Engineer: How does a nanobody grip a surface where acidic side chains sit among small hydrophobic ones? Covering a carboxylate strips away its water, and something must compensate. The target is an (S)-ureidoglycine aminohydrolase cupin domain-containing protein from Microbacteriaceae.

Target sequence: MTAVEGLDPVVALAVDVPLDAVQVDDVLDGEPATGTVVLGEFDGREYGVWEITPGAMSDVENDEFFVVVAGAGSVEFLDDEVVVHLVPGSVMTLSAGARTIWTVTQTLRKVWMAT

Starting nanobody: QVQLQESGGGLVQAGGSLRLSCAASGNIDSINSMGWYRQAPGKERELVASINVLDFTHYADSVKGRFTISRDNAKNTVYLQMNSLKPEDTAVYYCAARNRSRYSGLGLDPSAYRYWGQGTQVTVSS

Predicted complex (target, then binder):
Amino acid sequence: MTAVEGLDPVVALAVDVPLDAVQVDDVLDGEPATGTVVLGEFDGREYGVWEITPGAMSDVENDEFFVVVAGAGSVEFLDDEVVVHLVPGSVMTLSAGARTIWTVTQTLRKVWMAT
Amino acid sequence: QVQLQESGGGLVQAGGSLRLSCAASGNIDSINSMGWYRQAPGKERELVASINVLDFTHYADSVKGRFTISRDNAKNTVYLQMNSLKPEDTAVYYCAARNRSRYSGLGLDPSAYRYWGQGTQVTVSS
């Protein structure tokens, strides 16, 4: 018996995402931890789940699209001087090289796809 | 490959100052952070100061207020200004650099400092 490819859905909220502490170089507040699980590829583009626990960290982004499935926080885009608030159901994209600050108040999980 | 070249170490009396420099060359576009570690004889290497690609800095508690890290992006060089030096600051100081990395959930190297200079001795006499 073989599974039919693409017909075995993954429940994003049920994925076990191993977390590592954010390197102190990038920590702005608290003790945030992050992790990523690659679930697969579609048309040569990786997709998966990412999680971050409460705290604040700086980051430089890659090209991706994402959907928030749990948690709460905000992302400041330093070059644009804009803060975006994120809740479950938020959908947006990130551009490579964007300089950001993630401030997380409730453990946040997103489903992402590299673009 | 990233190469790191330190300079500026030496012997100084307590209360004095030194400035360390670290020039980076090679494939530097992937660097997330540069910083300084130090290791005294018989002790583990410890982070002294770091600066990331966004110019956020971090300092060990033992050096806050006395040491300042800065970067000259045009020269790809990081500096550690060390003031009010104490005998306890005596150590070999290593420049180090950490790449940006994307975790895959199973984690290649989790953002460890991968590139290291040869080290420069700082000796603070009383």
């Amino acid at each position: 018996m073989t599974a039919v490819e693409g017909l075995d859905p993954v429940v994003a909220l049920a994925v076990d995402v191993p977390l590592d502490a954010v390197q102190v170089d990038d920590v702005l507040d608290g003790e945030p931890a992050t992790g990523t699980v690659v679930l697969g590829e579609f048309d040569g583009r990786e997709y998966g789940v990412w999680e971050i626990t409460p705290g604040a960290m700086s980051d430089v982004e890659n090209d991706e699209f994402f959907v928030v499935v749990a948690g709460a926080g905000s992302v400041e885009f330093l070059d644009d001087e804009v803060v975006v608030h994120l809740v479950p159901g938020s959908v947006m994209t990130l551009s490579a090289g964007a300089r950001t600050i993630w401030t997380v108040t409730q453990t946040l999980r997103k489903v992402w796809m590299a673009t | 490959q990233v190469q790191l070249q330190e300079s500026g170490g030496g012997l100084v009396q307590a209360g004095g100052s030194l400035r360390l420099s670290c020039a980076a060359s090679g494939n530097i576009d992937s660097i997330n952070s540069m910083g300084w570690y130090r290791q005294a004889p018989g002790k583990e290497r410890e982070l002294v100061a770091s600066i990331n690609v966004l110019d956020f800095t971090h300092y060990a508690d033992s050096v806050k207020g006395r040491f300042t890290i800065s970067r000259d992006n045009a020269k790809n060089t990081v500096y550690l200004q060390m003031n009010s030096l104490k005998p306890e600051d005596t150590a070999v100081y290593y420049c180090a650099a950490r790449n940006r990395s994307r975790y895959s959930g199973l984690g290649l190297d989790p953002s460890a400092y991968r590139y290291w200079g040869q080290g420069t001795q700082v000796t603070v006499s009383s």

Analyst: Every structure and every verdict on binding here is computed, not measured. Numbering runs sequentially along each chain, without an antibody scheme. All three CDR loops meet the target, around its helical V24, D25 and D26 and its strand residues S58 to V60. Each variant is compared with the reference, the best design so far.

Engineer: Classify the effect of S111->R + Y113->F on binding: increased, decreased or unchanged?

Analyst: Greatly decreased, in the prediction. In CDR3, the S111 backbone hydrogen-bonds to target Q23, and Y113 to target D25. The variant has no reliable pose. Arginine's bulk or the missing tyrosine hydroxyl could be responsible, but their effects cannot be separated.

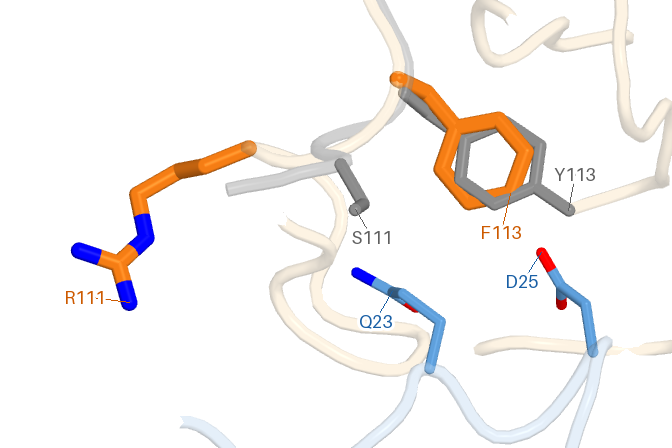
S111->R + Y113->F on the earlier pose near target Q23 and D25, with old side chains gray, new ones orange and target residues blue. Dashes in these pictures mark polar contacts in a single prediction; the text counts only contacts that most of the models share.

Engineer: Characterise the binding outcome of S104->P.

Analyst: Severely impaired predicted binding. S104 in CDR3 has no lasting target contact, so lost contacts do not explain why the variant finds no convincing placement. Proline restricts the backbone and removes its amide hydrogen, which may disturb the loop's shape.

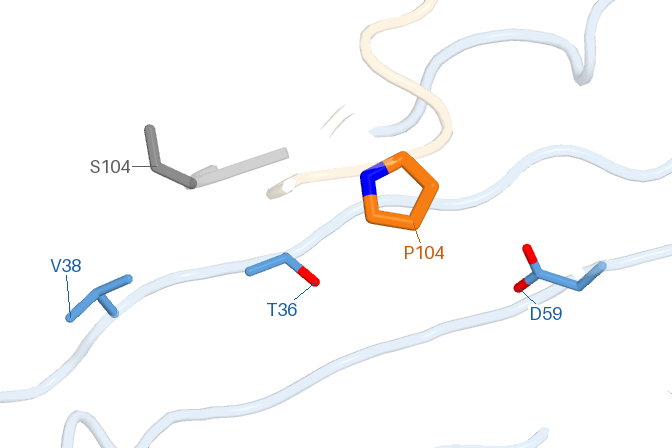
S104->P overlaid on the earlier pose, with target T36, V38 and D59.

Engineer: Suppose N32->H is introduced. What happens to binding?

Analyst: It is predicted to improve, and this variant becomes the reference. Both residues hydrogen-bond to target D26 from CDR1. Elsewhere, binder S50 settles against target D25, and binder R100 bonds to the backbone of target E61. Binder S33 loses its packing against D25, Y113 its hydrogen bond to D25, and F56 its contact with target I101. Histidine may seat the interface better while preserving the polar link, though no single contact accounts for the gain.

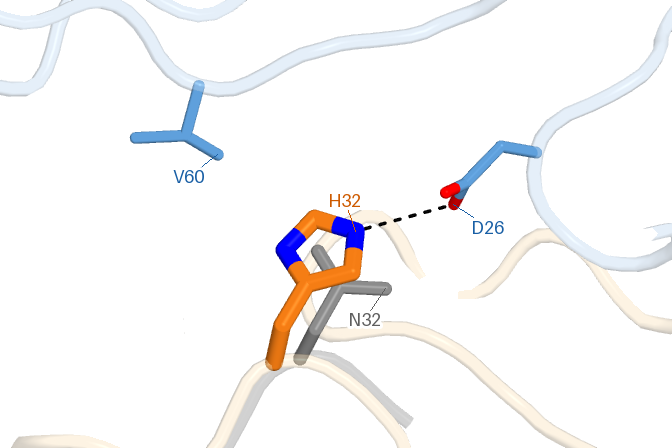
N32->H beside target D26 and V60.

Engineer: Does G105->S + L108->P reduce binding?

Analyst: No, it increases predicted binding, and both swaps join H32 in the reference. In CDR3, L108 only grazes target Q23, whereas P108 rests against target A21 and Q23. The backbone hydrogen bonds from G105 to target T34 and D59 disappear, as does one from binder S104 to target W50, and S105 has no stable partner. Proline's packing and rigidity may outweigh those losses, but neither swap can be credited alone.

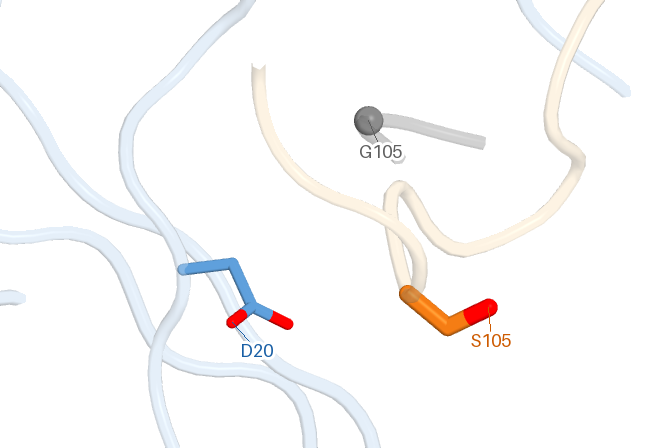
G105->S near target D20, with the old binder laid onto the new pose.

Engineer: Would L54->Y + R98->N bind any differently from the reference?

Analyst: Yes, far more weakly, by prediction. L54 in CDR2 nestles among target S58, D59, V60 and R99. R98 in CDR3 lies against target Q23 and forms salt bridges with D25 and D26. No dependable pose emerges for the variant. Tyrosine may be too large for leucine's place, and asparagine lacks arginine's reach and charge, so either could be costly.

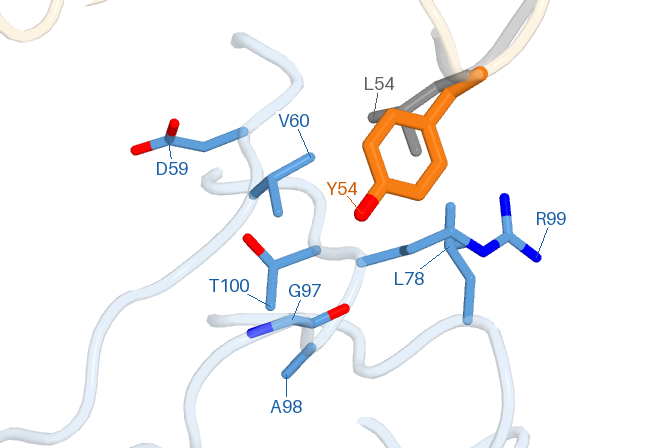
L54->Y on the earlier pose, among target residues including D59, V60, L78 and R99.

Engineer: Is binding increased, decreased or unchanged with S33->K + H58->I?

Analyst: Sharply decreased, as modelled. S33 in CDR1 hydrogen-bonds to target D25, and H58 in CDR2 leans on target V24 and D25. The variant cannot be placed with confidence. Lysine may crowd a space suited to serine, and branched isoleucine may fit less well than a flat ring, but the pair leaves the cause open.

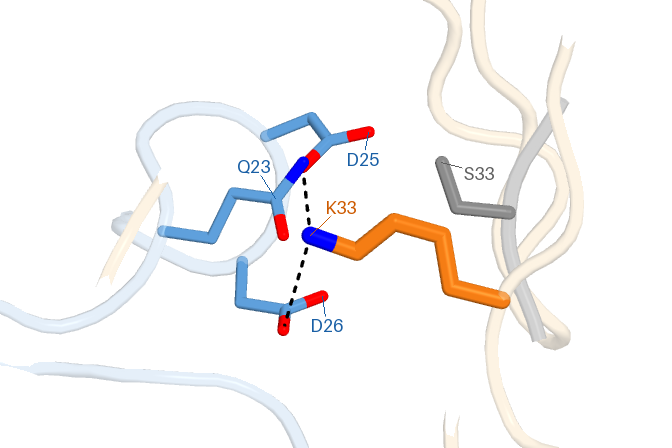
S33->K with target Q23, D25 and D26.

Engineer: What is the binding outcome of Y113->N?

Analyst: Heavily impaired binding is predicted. In this reference, binder Y113 only brushes target Q23 and D25. Asparagine keeps no regular contact, the pose moves, and binder P108 comes off Q23. Such light contacts hardly explain so large a loss, so the aromatic ring may be supporting the shape of CDR3.

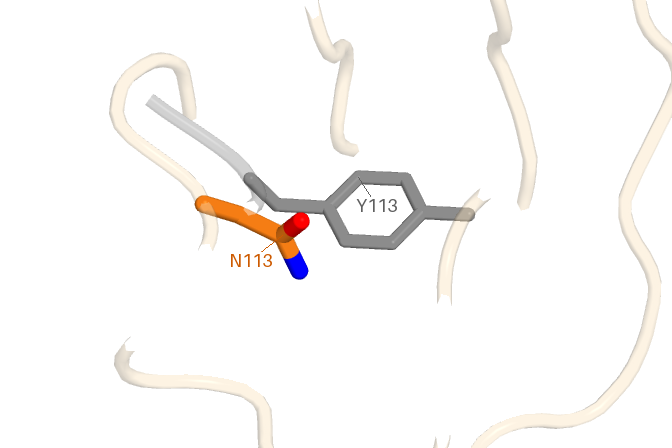
Y113->N, with the old binder laid onto the new pose and no target residue near enough to draw.

Engineer: Suppose the binder carries S33->R. What happens?

Analyst: Binding is expected to weaken greatly. The swap removes the hydroxyl that bonds to target D25, and no trustworthy pose remains. Both variants with a long, positive side chain here fare badly, which suggests that fitting beside the aspartate matters more than offering it an opposite charge.

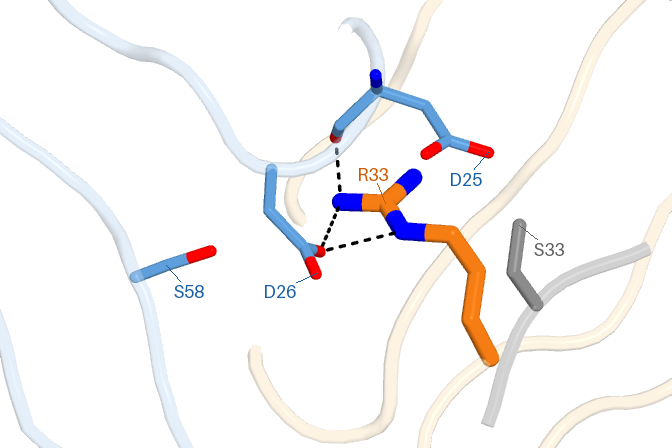
S33->R with target D25, D26 and S58.

Engineer: Does H58->Y reduce binding?

Analyst: No, predicted binding holds, and the reference keeps H58. Tyrosine covers target V24 and D25 as histidine does, although binder P108 loses its contact with target Q23. Either flat ring seems adequate here.

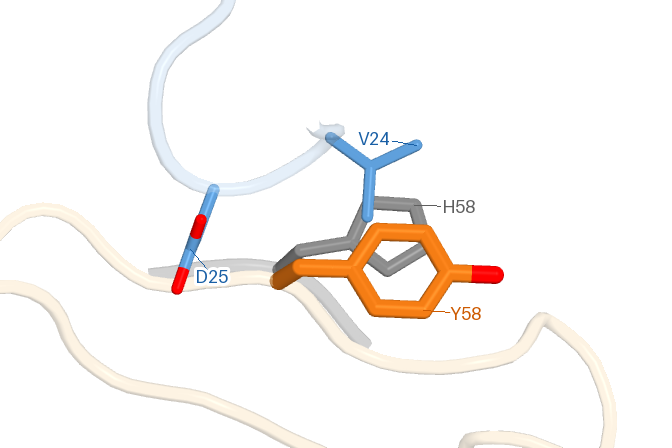
H58->Y next to target V24 and D25.

Engineer: Would R102->Y bind any differently from the reference?

Analyst: No, essentially no differently in the prediction, so R102 stays. This CDR3 arginine forms a salt bridge with target E46, while tyrosine merely skims target T36 and N62. The pose shifts, binder Y103 loses its hydrogen bond to E46, and P108 leaves target Q23. The E46 contacts may contribute little overall, perhaps because water satisfies that carboxylate about as well.

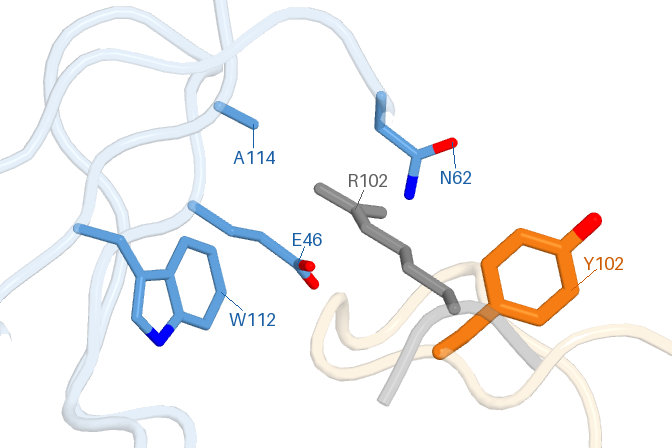
R102->Y with target E46, N62, W112 and A114.

Engineer: Classify the effect of S50->T on binding.

Analyst: Decreased, according to the prediction. S50 in CDR2 both touches target D25 and hydrogen-bonds to it. Threonine keeps the touch but loses the bond, and binder P108 slips off target Q23. The added methyl group may keep the hydroxyl from pointing at the carboxylate.

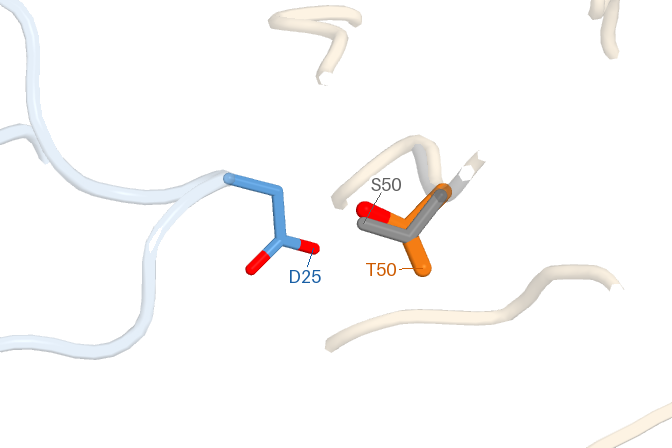
S50->T beside target D25.

Engineer: Characterise the outcome of V53->P.

Analyst: Impaired binding, as computed. V53 in CDR2 scarcely reaches target V60, and proline sits more fully against it. Binder H32, L54 and F56 also gain packing against target D26, L78 and I101, respectively. However, L54 leaves target D59 and V60, and binder S50 loses its hydrogen bond to D25. Proline seems to rearrange CDR2, trading valuable contacts for less useful ones.

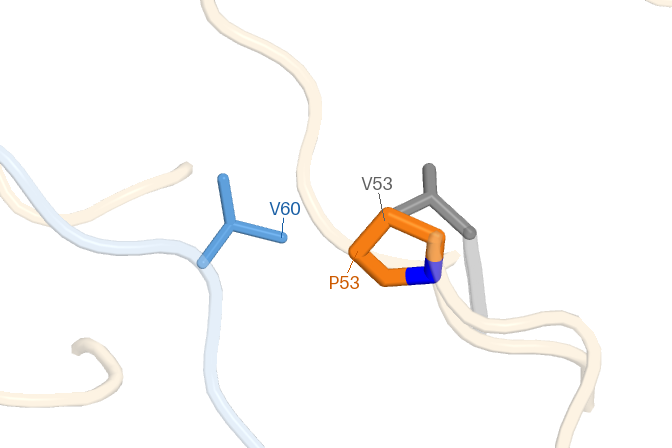
V53->P beside target V60.

Engineer: Suppose S104->N goes in. What happens to binding?

Analyst: Little change is predicted, and the reference stands. Neither residue holds a consistent target contact, though binder Y103 loses its bond to target E46. Tolerance of asparagine fits the idea that proline's trouble at this position lies in the backbone.

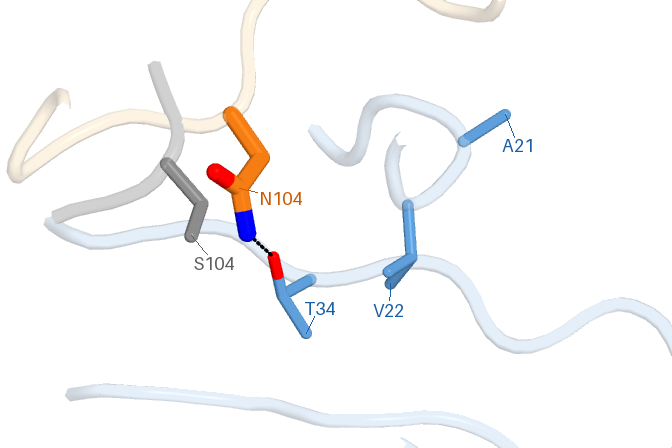
S104->N with target A21, V22 and T34.

Engineer: Does R98->E reduce binding?

Analyst: Yes, it reduces predicted binding drastically. The salt bridges to target D25 and D26 vanish, leaving glutamate in faint contact with target Q23. As the pose shifts, binder S33 loses its bond to D25 and R100 comes off target V60. Binder Y103 trades target E46 for V22 and D26, without making up the loss. A negative charge facing two aspartates is probably repelled.

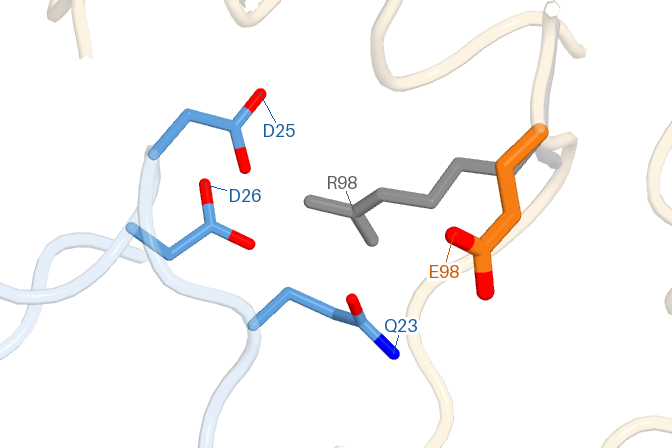
R98->E with target Q23, D25 and D26.

Engineer: Would R100->Y bind any differently from the reference?

Analyst: Yes, more weakly, as modelled. R100 in CDR3 lies against target V60, whereas tyrosine hydrogen-bonds to that residue's backbone. The binder repositions, losing the bonds from S50 to target D25 and from Y103 to target E46, along with the contact of P108 with Q23. Accommodating a rigid ring may cost more than the new bond returns.

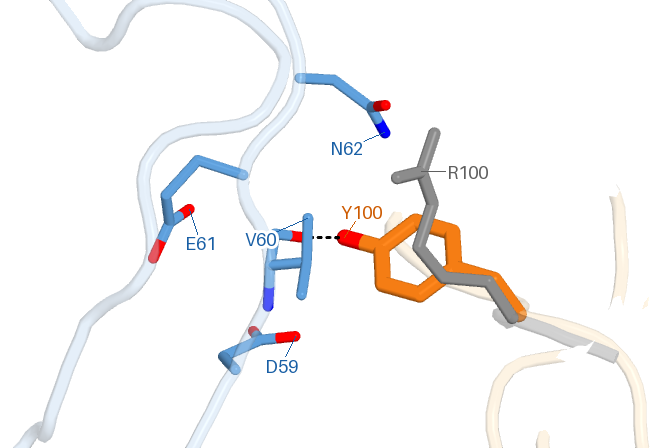
R100->Y with target D59, V60, E61 and N62.

Engineer: Classify the effect of L106->A: increased, decreased or unchanged?

Analyst: Predicted binding is about unchanged, and the swap is not kept. L106 in CDR3 has no persistent target contact, and alanine just grazes target T36. Binder A112 picks up contact with target Q23 as P108 loses it, and Y103 gives up its bond to target E46. The leucine side chain appears dispensable.

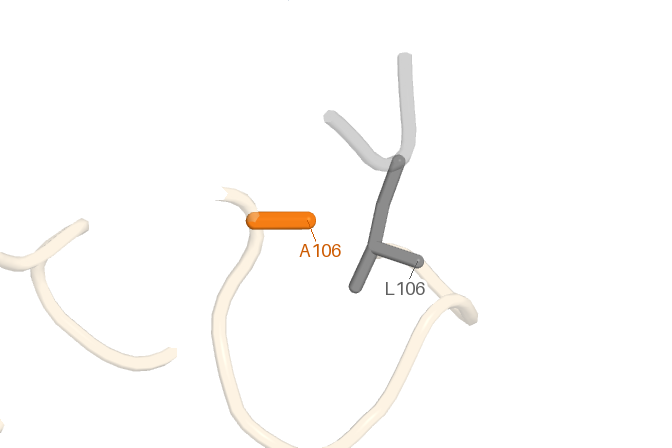
L106->A, with the old binder laid onto the new pose and no target residue near enough to draw.

Engineer: Which design comes out best overall?

Analyst: The one carrying N32->H + G105->S + L108->P. It is predicted to bind far better than the starting nanobody, and its interface is modelled with confidence.

Final sequence: QVQLQESGGGLVQAGGSLRLSCAASGNIDSIHSMGWYRQAPGKERELVASINVLDFTHYADSVKGRFTISRDNAKNTVYLQMNSLKPEDTAVYYCAARNRSRYSSLGPDPSAYRYWGQGTQVTVSS

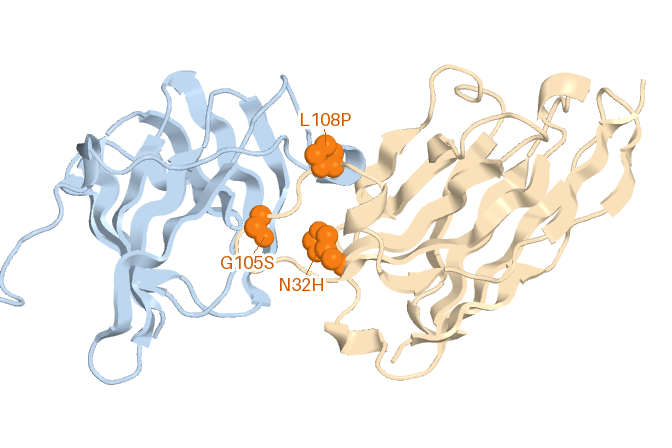
The whole final complex, with the target pale blue, the binder pale orange and the side chains that differ from the start as orange spheres.

Engineer: What does this target want from a binder?

Analyst: The predictions favor a close-fitting polar surround for target D25 and D26. Binder R98 supplies positive charge to both, the small serines S33 and S50 hydrogen-bond to D25, and histidine does better than asparagine at position 32, beside D26. Binder N52 links both aspartates and target S58, though no variant tests it.

Around that core, the favored design sets binder L54 and R100 against target V60, F56 against target L28 and S58, and a flat ring at binder position 58 against target V24. In CDR3, the predictions prefer S105 and P108 as a pair and favor keeping Y113 despite its light contact. Binder positions 102, 104 and 106 accept tyrosine, asparagine and alanine, respectively, and the bonds to target E46 look optional.

They argue against negative charge at binder position 98, long positive side chains at 33, threonine at 50, tyrosine at 100, and proline at 53 or 104. Even on this acidic surface, positive charge appears useful only where the side chain fits.